# Reshaping a nanobody against pyroglutamyl-peptidase I

Our target is pyroglutamyl-peptidase I from Micrococcales, possibly just one domain of it: MSTILLTGFAPFDGAERNPSGDTVAAVASGYDGPHRLIAATLPVSFAGAAAHLHALVAEHGPDAVVATGLAGGSDRVAVERVGVNLMDARIPDNDGAQPIDVPSEPGGPAARFATLPVKRIVSVLEEEGIPARASLSAGSYVCNHVLYTALGASRPHVPTGFVHLP

Our starting binder is a nanobody: QVQLVESGGGLVQAGGSLRLSCAASGRTDSIRFMGWFRQAPGKEREFVAVVMWESGIKDYAHSVKGRFTISRDNAKNTVYLQMNSLKPEDTAVYYCAVNVRESEDRRKFYWGQGTQVTVSS

This is the structural model for those sequences.
């Protein structure tokens, strides 16, 4: 039995919904597979998402980490290949932070490759009739920051990555 | 290894204020963020506030926004939580947390031992 950490984003403080959080909750409620599934939501904030993610990894010691987020306007699942060491926000996050050209981790590596089996995941999704692609850019907002952070939080042998949902 | 020492907890009446502090020692040359979580009796530990060490970017739990302020002193490797307008619902053990870079590929998360905050009605 393996422990899988699956994350989505929480709604904004106030009235805004977040479909990735709803999706993760639905998967957790319906999952009957052989693994232990830990479903969680992350705030839409640079500092808070990183803190929550590290706390979850420390607490649960997962054997795999799959983070998710919404890619508005997309018509397919994007399995992300790389998180980059950058926060460059076009809009403020939920706490009003809007970093411009700030590294996610000062002094860290410029990029971290996802350790999920990205191409295999894309193939399996397409075999099931779900449009998918591998992606080289998770953007420079909270989603990319979560991917970069998750890759740093996970042990090297733990498959870790980010999936953008349409 | 990193050690965390929290202080400033105690008993206070509703509407009152407390200031928590947490000093990190040991391998502190690569602090990435510090923050606070809390755990009330019978509940799971919950996020309170965090500050990213270099950039100063902050985040707060919704339940404490406007009442709590996180700040840092990078020279002393110390984070503070100013808690104003305290409510009985804020009663909990407050845990300091720190995330450090231990190597190119390794990030570690450490907890403090906790300090009790009790808000009487």

The site centers on a target helix that displays Ala47, Ala50, Ala51, His54, Ala55 and Ala58. Around it are loops bearing Met87, Asp95, Pro99, Glu105 and Pro106, and a second helix running through Thr149 and Gly152. Residues are numbered sequentially along each chain, without an antibody scheme.

None of these binders has been made or tested: structures and outcomes alike are computed. Each variant is built on the best design so far and compared with it.

## 1. Ile57Leu + Asp59Thr + Asp105Glu

In the binder's CDR2, Ile57 rests on target Pro99, while Asp59 hydrogen-bonds to target Ser45 and Gly48, near the like-charged Asp95. Asp105, in CDR3, grazes target Gly152.

Together, these changes are predicted to impair binding. Leu57 leaves Pro99, Thr59 trades its hydrogen bonds for one to Asp95, and Glu105 stays peripheral. Binder Lys65 also loses its salt bridge to Asp95. A looser grip on the loops may be responsible, but we cannot blame any one change.

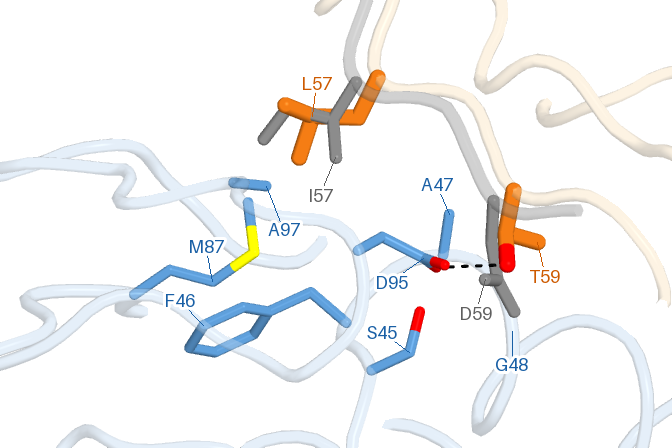
Asp59Thr and Ile57Leu near target Ser45, Ala47, Gly48 and Asp95, with old side chains gray, new ones orange and target residues blue. These views use one predicted model apiece and draw its polar contacts as dashes; only those that persist from model to model count as bonds in the text.

## 2. Glu54Tyr

Binder Glu54, in CDR2, lies against target Pro106.

The Glu54Tyr variant shows far poorer predicted binding. The complex has no reliable modelled arrangement, so we have no new contacts to read. Aromatic rings often stack well on proline, but this spot may lack the room.

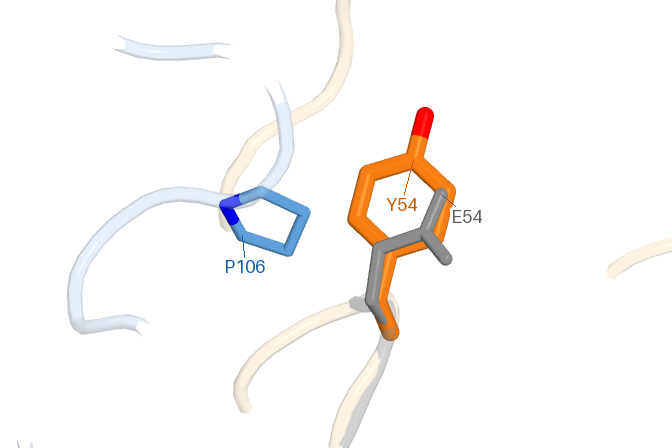
Glu54Tyr with target Pro106.

## 3. Met52Leu

Binder Met52, also in CDR2, reaches both Ala47 and Met87 on the target.

So here's the deal with the Met52Leu variant: it is predicted to bind the target worse. Leucine keeps Ala47 but loses Met87. Both residues are hydrophobic, so shape is the likely difference, with the slender, flexible methionine fitting better than a branched chain.

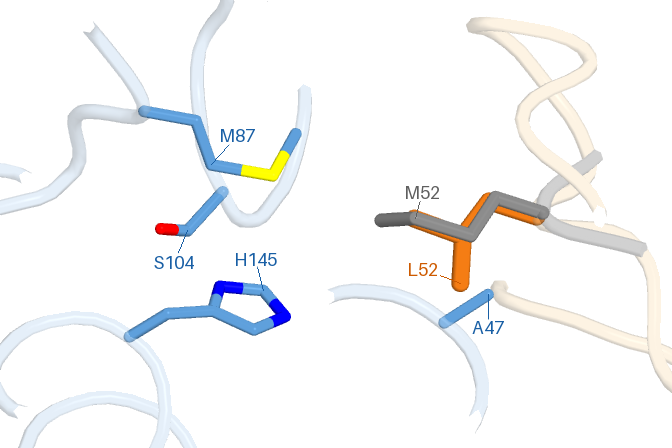
Met52Leu near target Ala47, Met87 and His145.

## 4. Arg32Tyr

In CDR1, binder Arg32 hydrogen-bonds to target His54 and forms a salt bridge with target Glu105.

Arg32Tyr is predicted to improve binding, and by a lot. Tyrosine gives up both polar links and lies against target Glu105 and Pro106, while binder Arg106 picks up target Pro156. Binder Arg101 and Arg107 also pair with Glu105 in the starting design, so another positive charge may have been less useful than nonpolar packing. We carry Tyr32 forward.

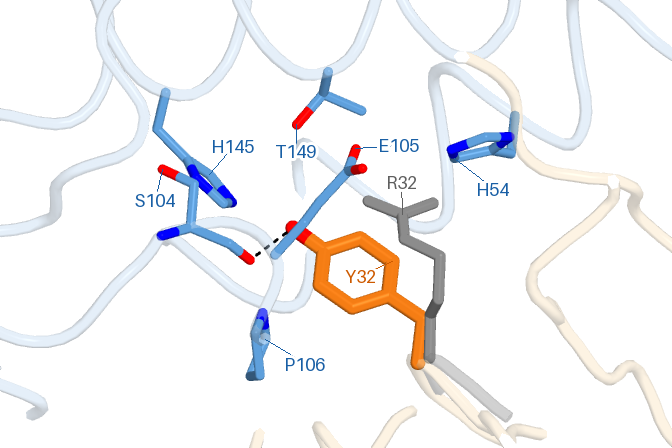
Arg32Tyr among target His54, Glu105, Pro106 and Thr149.

## 5. Met52Val + Asn99Glu + Phe109Trp

Binder Met52 touches target Ala47 and Met87. In CDR3, Asn99 hydrogen-bonds to target His54, and Phe109 covers His54, Ala55 and Ala58.

This variant shows much poorer predicted binding, with no trustworthy placement on the target. Shortening one side chain, charging another and enlarging a third could each upset the fit along the helix, and we cannot separate them.

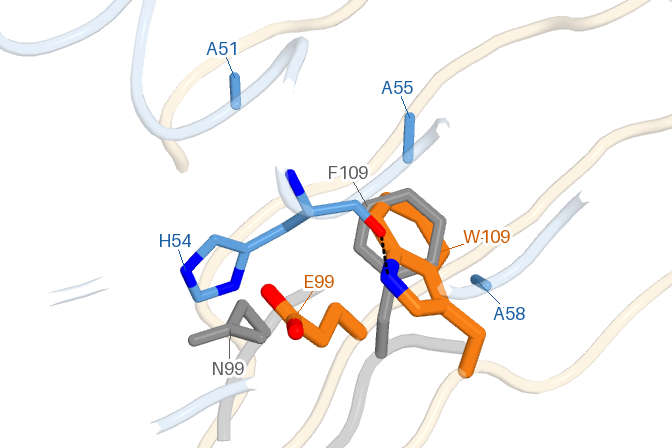
Phe109Trp and Asn99Glu with target Ala51, His54, Ala55 and Ala58.

## 6. Met52Tyr + Glu104Ala + Phe109Leu

Again we start with binder Met52 on target Ala47 and Met87, and Phe109 on the helix. Glu104, in CDR3, only brushes target Pro109 and Arg112.

Here's the deal with this variant: it is expected to bind far worse. Tyr52 actually adds contacts, including hydrogen bonds to target His145 and the Phe46 backbone. Ala104 remains marginal, and Leu109 falls short of Ala58. Crowding at 52 or thinner coverage at 109 might outweigh the additions; extra contacts do not guarantee a better design.

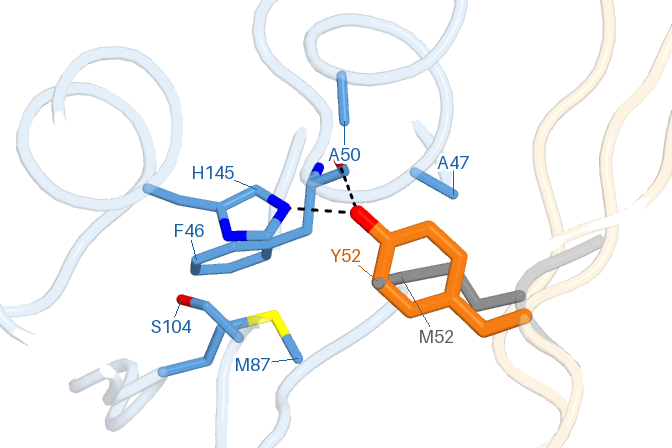
Met52Tyr near target Phe46, Ala47, Ala50, Met87 and His145.

## 7. Asn99His

Binder Asn99 sits against target His54 and hydrogen-bonds to it.

Asn99His is expected to impair binding severely. The new histidine still touches His54, but the hydrogen bond is gone, and binder Arg107 no longer leans on that residue. The ring may be too bulky and rigid to present a polar atom at the necessary angle.

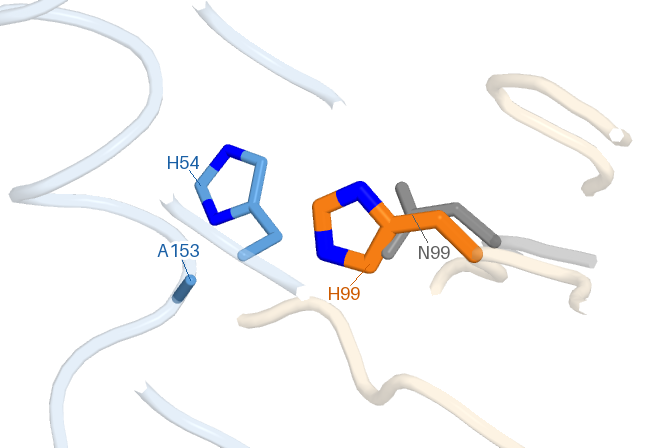
Asn99His with target His54 and Ala153.

## 8. Asn99Ser + Glu104Ala + Arg106Thr

All three positions are in the binder's CDR3. Asn99 hydrogen-bonds to target His54, Glu104 skims target Pro109 and Arg112, and Arg106 touches target Pro156.

This variant shows better predicted binding. Ser99 keeps the hydrogen bond, Thr106 keeps Pro156, and Ala104 hardly touches the target. Elsewhere, binder Tyr32 leaves target Pro106 and hydrogen-bonds to Thr149, and Ile57 takes over target Met87 from Met52. Smaller side chains may let the binder settle differently. The credit is shared, and we keep all three changes.

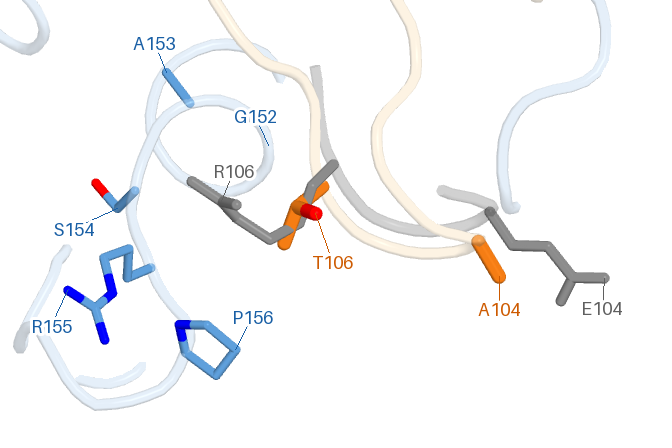
Arg106Thr and Glu104Ala with the target stretch from Gly152 to Pro156.

## 9. Ile57Arg

Binder Ile57 now nestles against target Met87, Ala97 and Pro99.

The deal with Ile57Arg is that it is predicted to bind far worse. Arginine holds on to Pro99 alone, and despite new hydrogen bonds elsewhere, binder Tyr32 loses target Thr149 and Phe33 loses target Ala50. This nonpolar patch probably offers little to compensate a charged group.

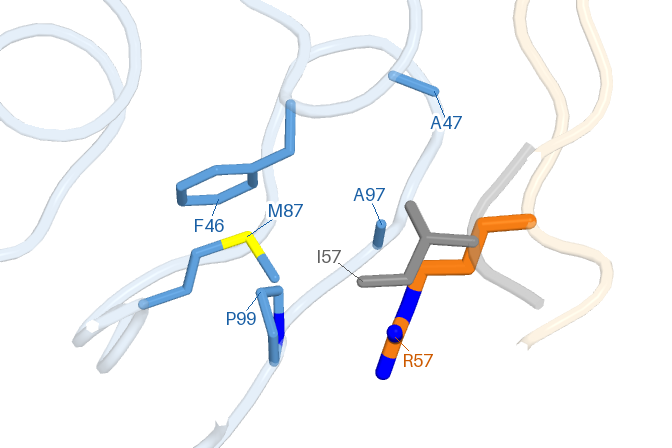
Ile57Arg near target Met87, Ala97 and Pro99.

## 10. Tyr32Leu

Binder Tyr32 lies against target Glu105 and Thr149, hydrogen-bonding to the latter.

Tyr32Leu makes little difference to predicted binding. Leucine keeps only Glu105, while binder Arg101 moves in against target Glu105 and Gly107. So the ring and its hydrogen bond look dispensable, and the earlier gain may have come from replacing arginine with an uncharged side chain that packs. Tyr32 stays.

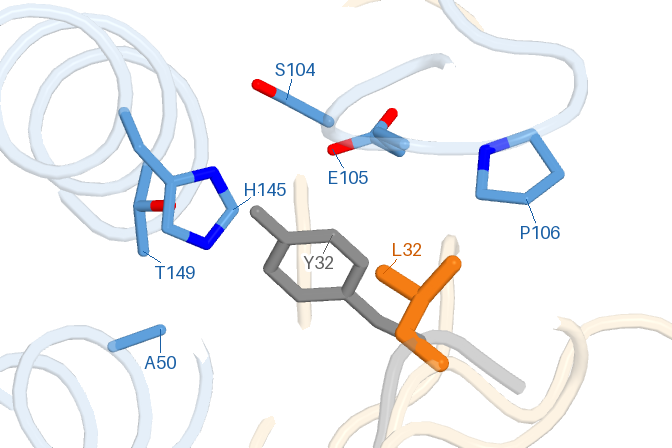
Tyr32Leu near target Glu105, Pro106 and Thr149.

## 11. Phe33Tyr + Ile57Met

In CDR1, binder Phe33 sits on target Ala50, Ala51 and His54. Ile57 covers target Met87, Ala97 and Pro99.

This variant shows far poorer predicted binding. Met57 preserves isoleucine's partners, whereas Tyr33 hydrogen-bonds to His54 and loses Ala50. The hydrogen bonds to target Thr149 and Ser45 disappear too. We might suspect the added hydroxyl of displacing the ring, but neither change is tried alone.

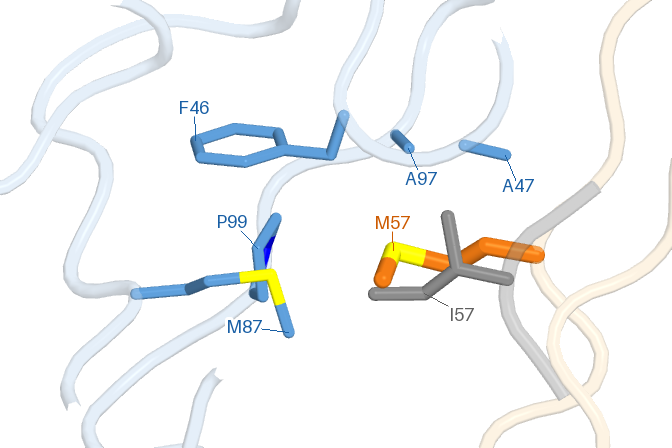
Ile57Met near target Met87, Ala97 and Pro99.

## 12. Asp59Lys + Phe109Lys

Binder Asp59 hydrogen-bonds to target Ser45 and sits close to Asp95. Phe109 covers target His54, Ala55 and Ala58.

So here's the deal with the double lysine variant: it is expected to bind much worse. No dependable bound structure emerges. Lys59 could in principle pair with Asp95, but it may be too long, and Lys109 would put a charge on a largely nonpolar surface.

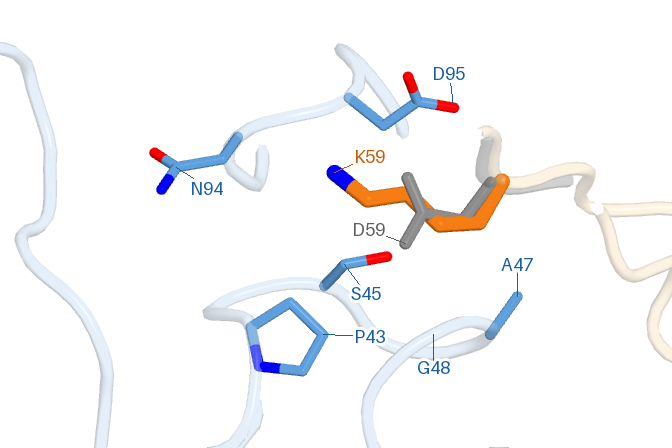
Asp59Lys, with the variant laid onto the earlier design's pose, near target Ser45, Ala47, Gly48 and Asp95.

## 13. Asp59Asn

Binder Asp59 touches target Ser45, Ala47, Gly48 and Asp95, with a hydrogen bond to Ser45.

Asp59Asn is predicted to leave binding about the same. Asparagine keeps those neighbors, removes the like-charge pairing and hydrogen-bonds to Asp95 instead of Ser45. Either the gains and losses cancel, or these polar interactions matter little. We do not keep the change.

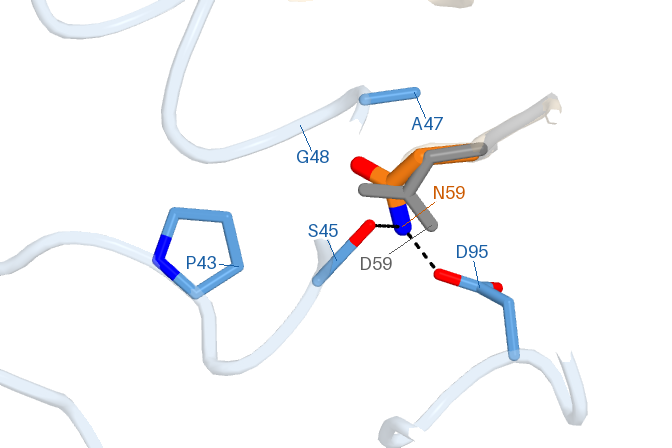
Asp59Asn near target Ser45, Ala47, Gly48 and Asp95.

## 14. Asp59Ala + Arg107Leu

Binder Asp59 still sits between target Ser45 and Asp95. In CDR3, Arg107 forms a salt bridge with target Glu105 and a backbone hydrogen bond with Gly152.

This variant shows better predicted binding. Ala59 touches Ala47 and Asp95 without a charge, and Leu107 keeps the backbone bond while settling against Gly152. Binder Arg101 gains a hydrogen bond to the target Pro106 backbone, and binder Phe47 regains target Ala51. Burying fewer charged groups may help, though neither change is isolated. Both go forward.

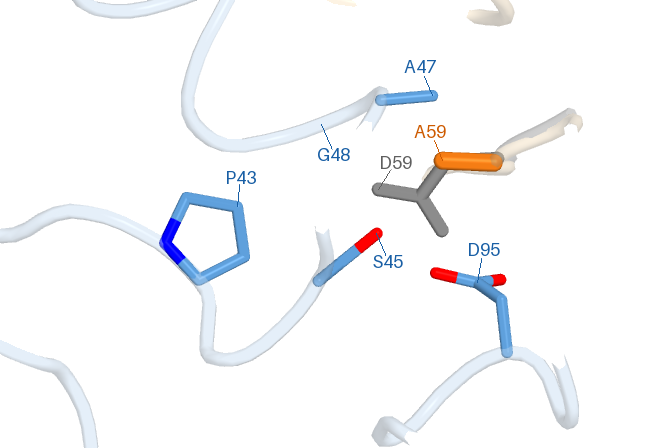
Asp59Ala near target Ser45, Ala47, Gly48 and Asp95.

## 15. Asp105Thr + Lys108Ser

These CDR3 residues are on the fringe: Asp105 grazes target Arg112, Leu151 and Gly152, and Lys108 grazes His54.

Here's the deal with this pair: it is predicted to bind about the same. Thr105 makes a backbone hydrogen bond to Arg112, which needs no particular side chain, and Ser108 remains barely in contact. These side chains probably contribute little, and we keep the originals.

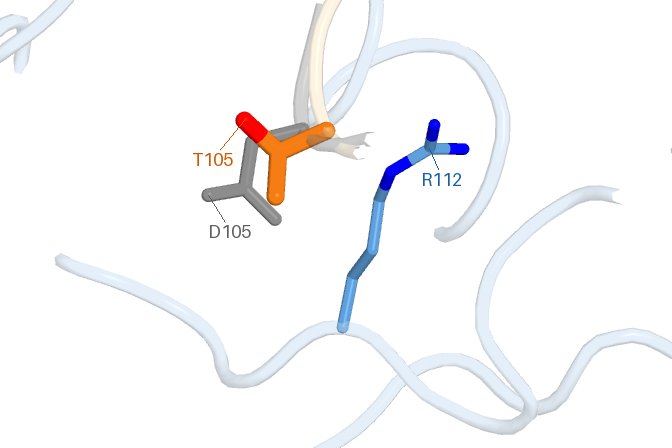
Asp105Thr with target Arg112.

## 16. Phe33Arg + Ser99Phe

Binder Phe33 covers target Ala50, Ala51 and His54, and Ser99 hydrogen-bonds to His54.

Together, these changes are expected to impair binding badly. Arg33 keeps Ala50 and reaches target His145. Phe99 takes over Ala51 and His54 but cannot make serine's hydrogen bond, and binder Ile57 slips off target Met87 and Ala97. Supplying a ring from another position apparently fails to reproduce the original fit.

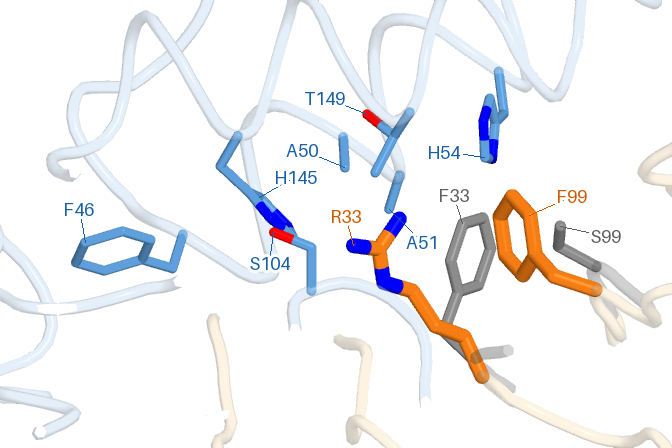
Phe33Arg and Ser99Phe near target Ala50, Ala51, His54 and His145.

## 17. Phe33Arg + Phe109Tyr

These binder phenylalanines flank target His54, with Phe33 on Ala50 and Ala51, and Phe109 on Ala55 and Ala58.

This variant shows much poorer predicted binding. Tyr109 retains its predecessor's contacts, but Arg33 touches only Ala50, and binder Tyr32 loses target Thr149. Arg33 is the likelier cause, since it also appears in the previous variant, though we never see it alone.

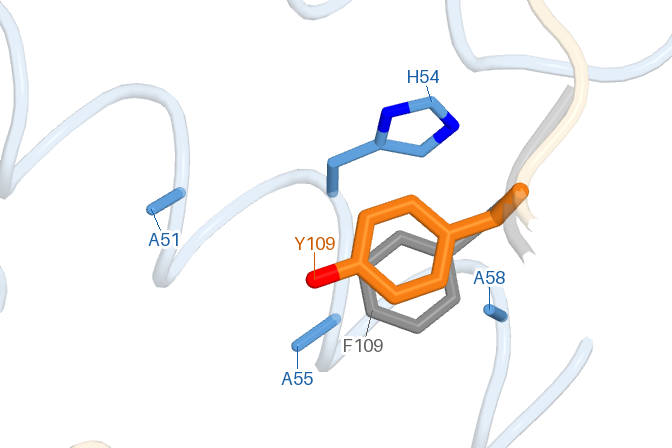
Phe109Tyr with target Ala51, His54, Ala55 and Ala58.

## 18. Phe109Ser

Binder Phe109 spreads across target His54, Ala55 and Ala58.

So here's the deal with the Phe109Ser variant: it is predicted to bind worse. Serine hydrogen-bonds to His54 but gives up both alanines. The new polar link probably cannot repay the lost hydrophobic coverage.

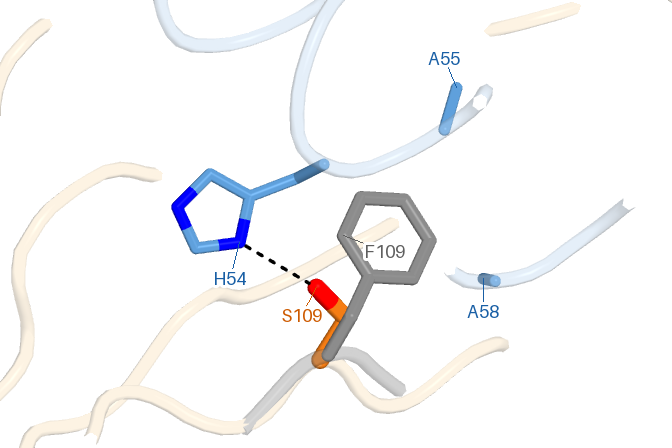
Phe109Ser with target His54, Ala55 and Ala58.

## What this target wants

The best design overall is variant 14, carrying Arg32Tyr + Asp59Ala + Asn99Ser + Glu104Ala + Arg106Thr + Arg107Leu. It is predicted to bind far better than the start, through a confidently modelled interface.

Its sequence is: QVQLVESGGGLVQAGGSLRLSCAASGRTDSIYFMGWFRQAPGKEREFVAVVMWESGIKAYAHSVKGRFTISRDNAKNTVYLQMNSLKPEDTAVYYCAVSVRESADTLKFYWGQGTQVTVSS

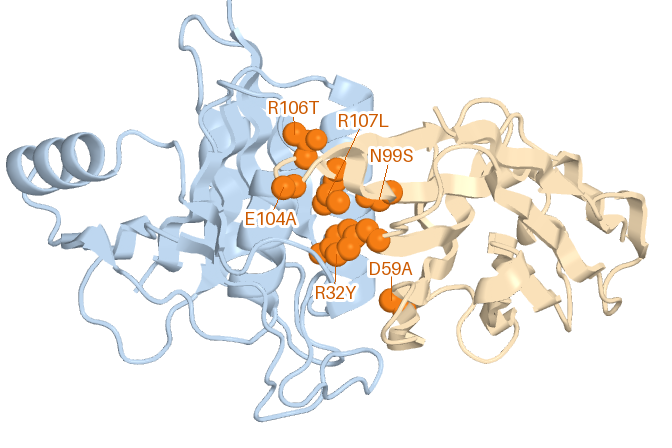
The whole final complex, with the target pale blue, the binder pale orange and side chains that differ from the start as orange spheres.

The predictions favor a hydrophobic cover over the target's alanine-rich helix. Binder Phe33 and Phe109 provide it, supported by Val50, Met52 and the framework's Phe37, Phe47 and Trp111. Next to that cover, they favor a small hydrogen-bonding residue at binder position 99, serine or asparagine, facing target His54.

Toward the loops, they favor isoleucine at binder position 57, on target Met87, Ala97 and Pro99, and an uncharged packing residue at 32, tyrosine or leucine. Ala59 and Leu107 are favored as a pair. Salt bridges remain from binder Lys65 to target Asp95 and from binder Arg101 to target Glu105, while binder positions 105 and 108 look tolerant.

The predictions argue against arginine at binder positions 32 and 57, leucine at 52, tyrosine at 54, histidine at 99 and serine at 109. Less certainly, because those changes come in combinations, they also discourage replacing Phe33 or putting lysine at 59 or 109.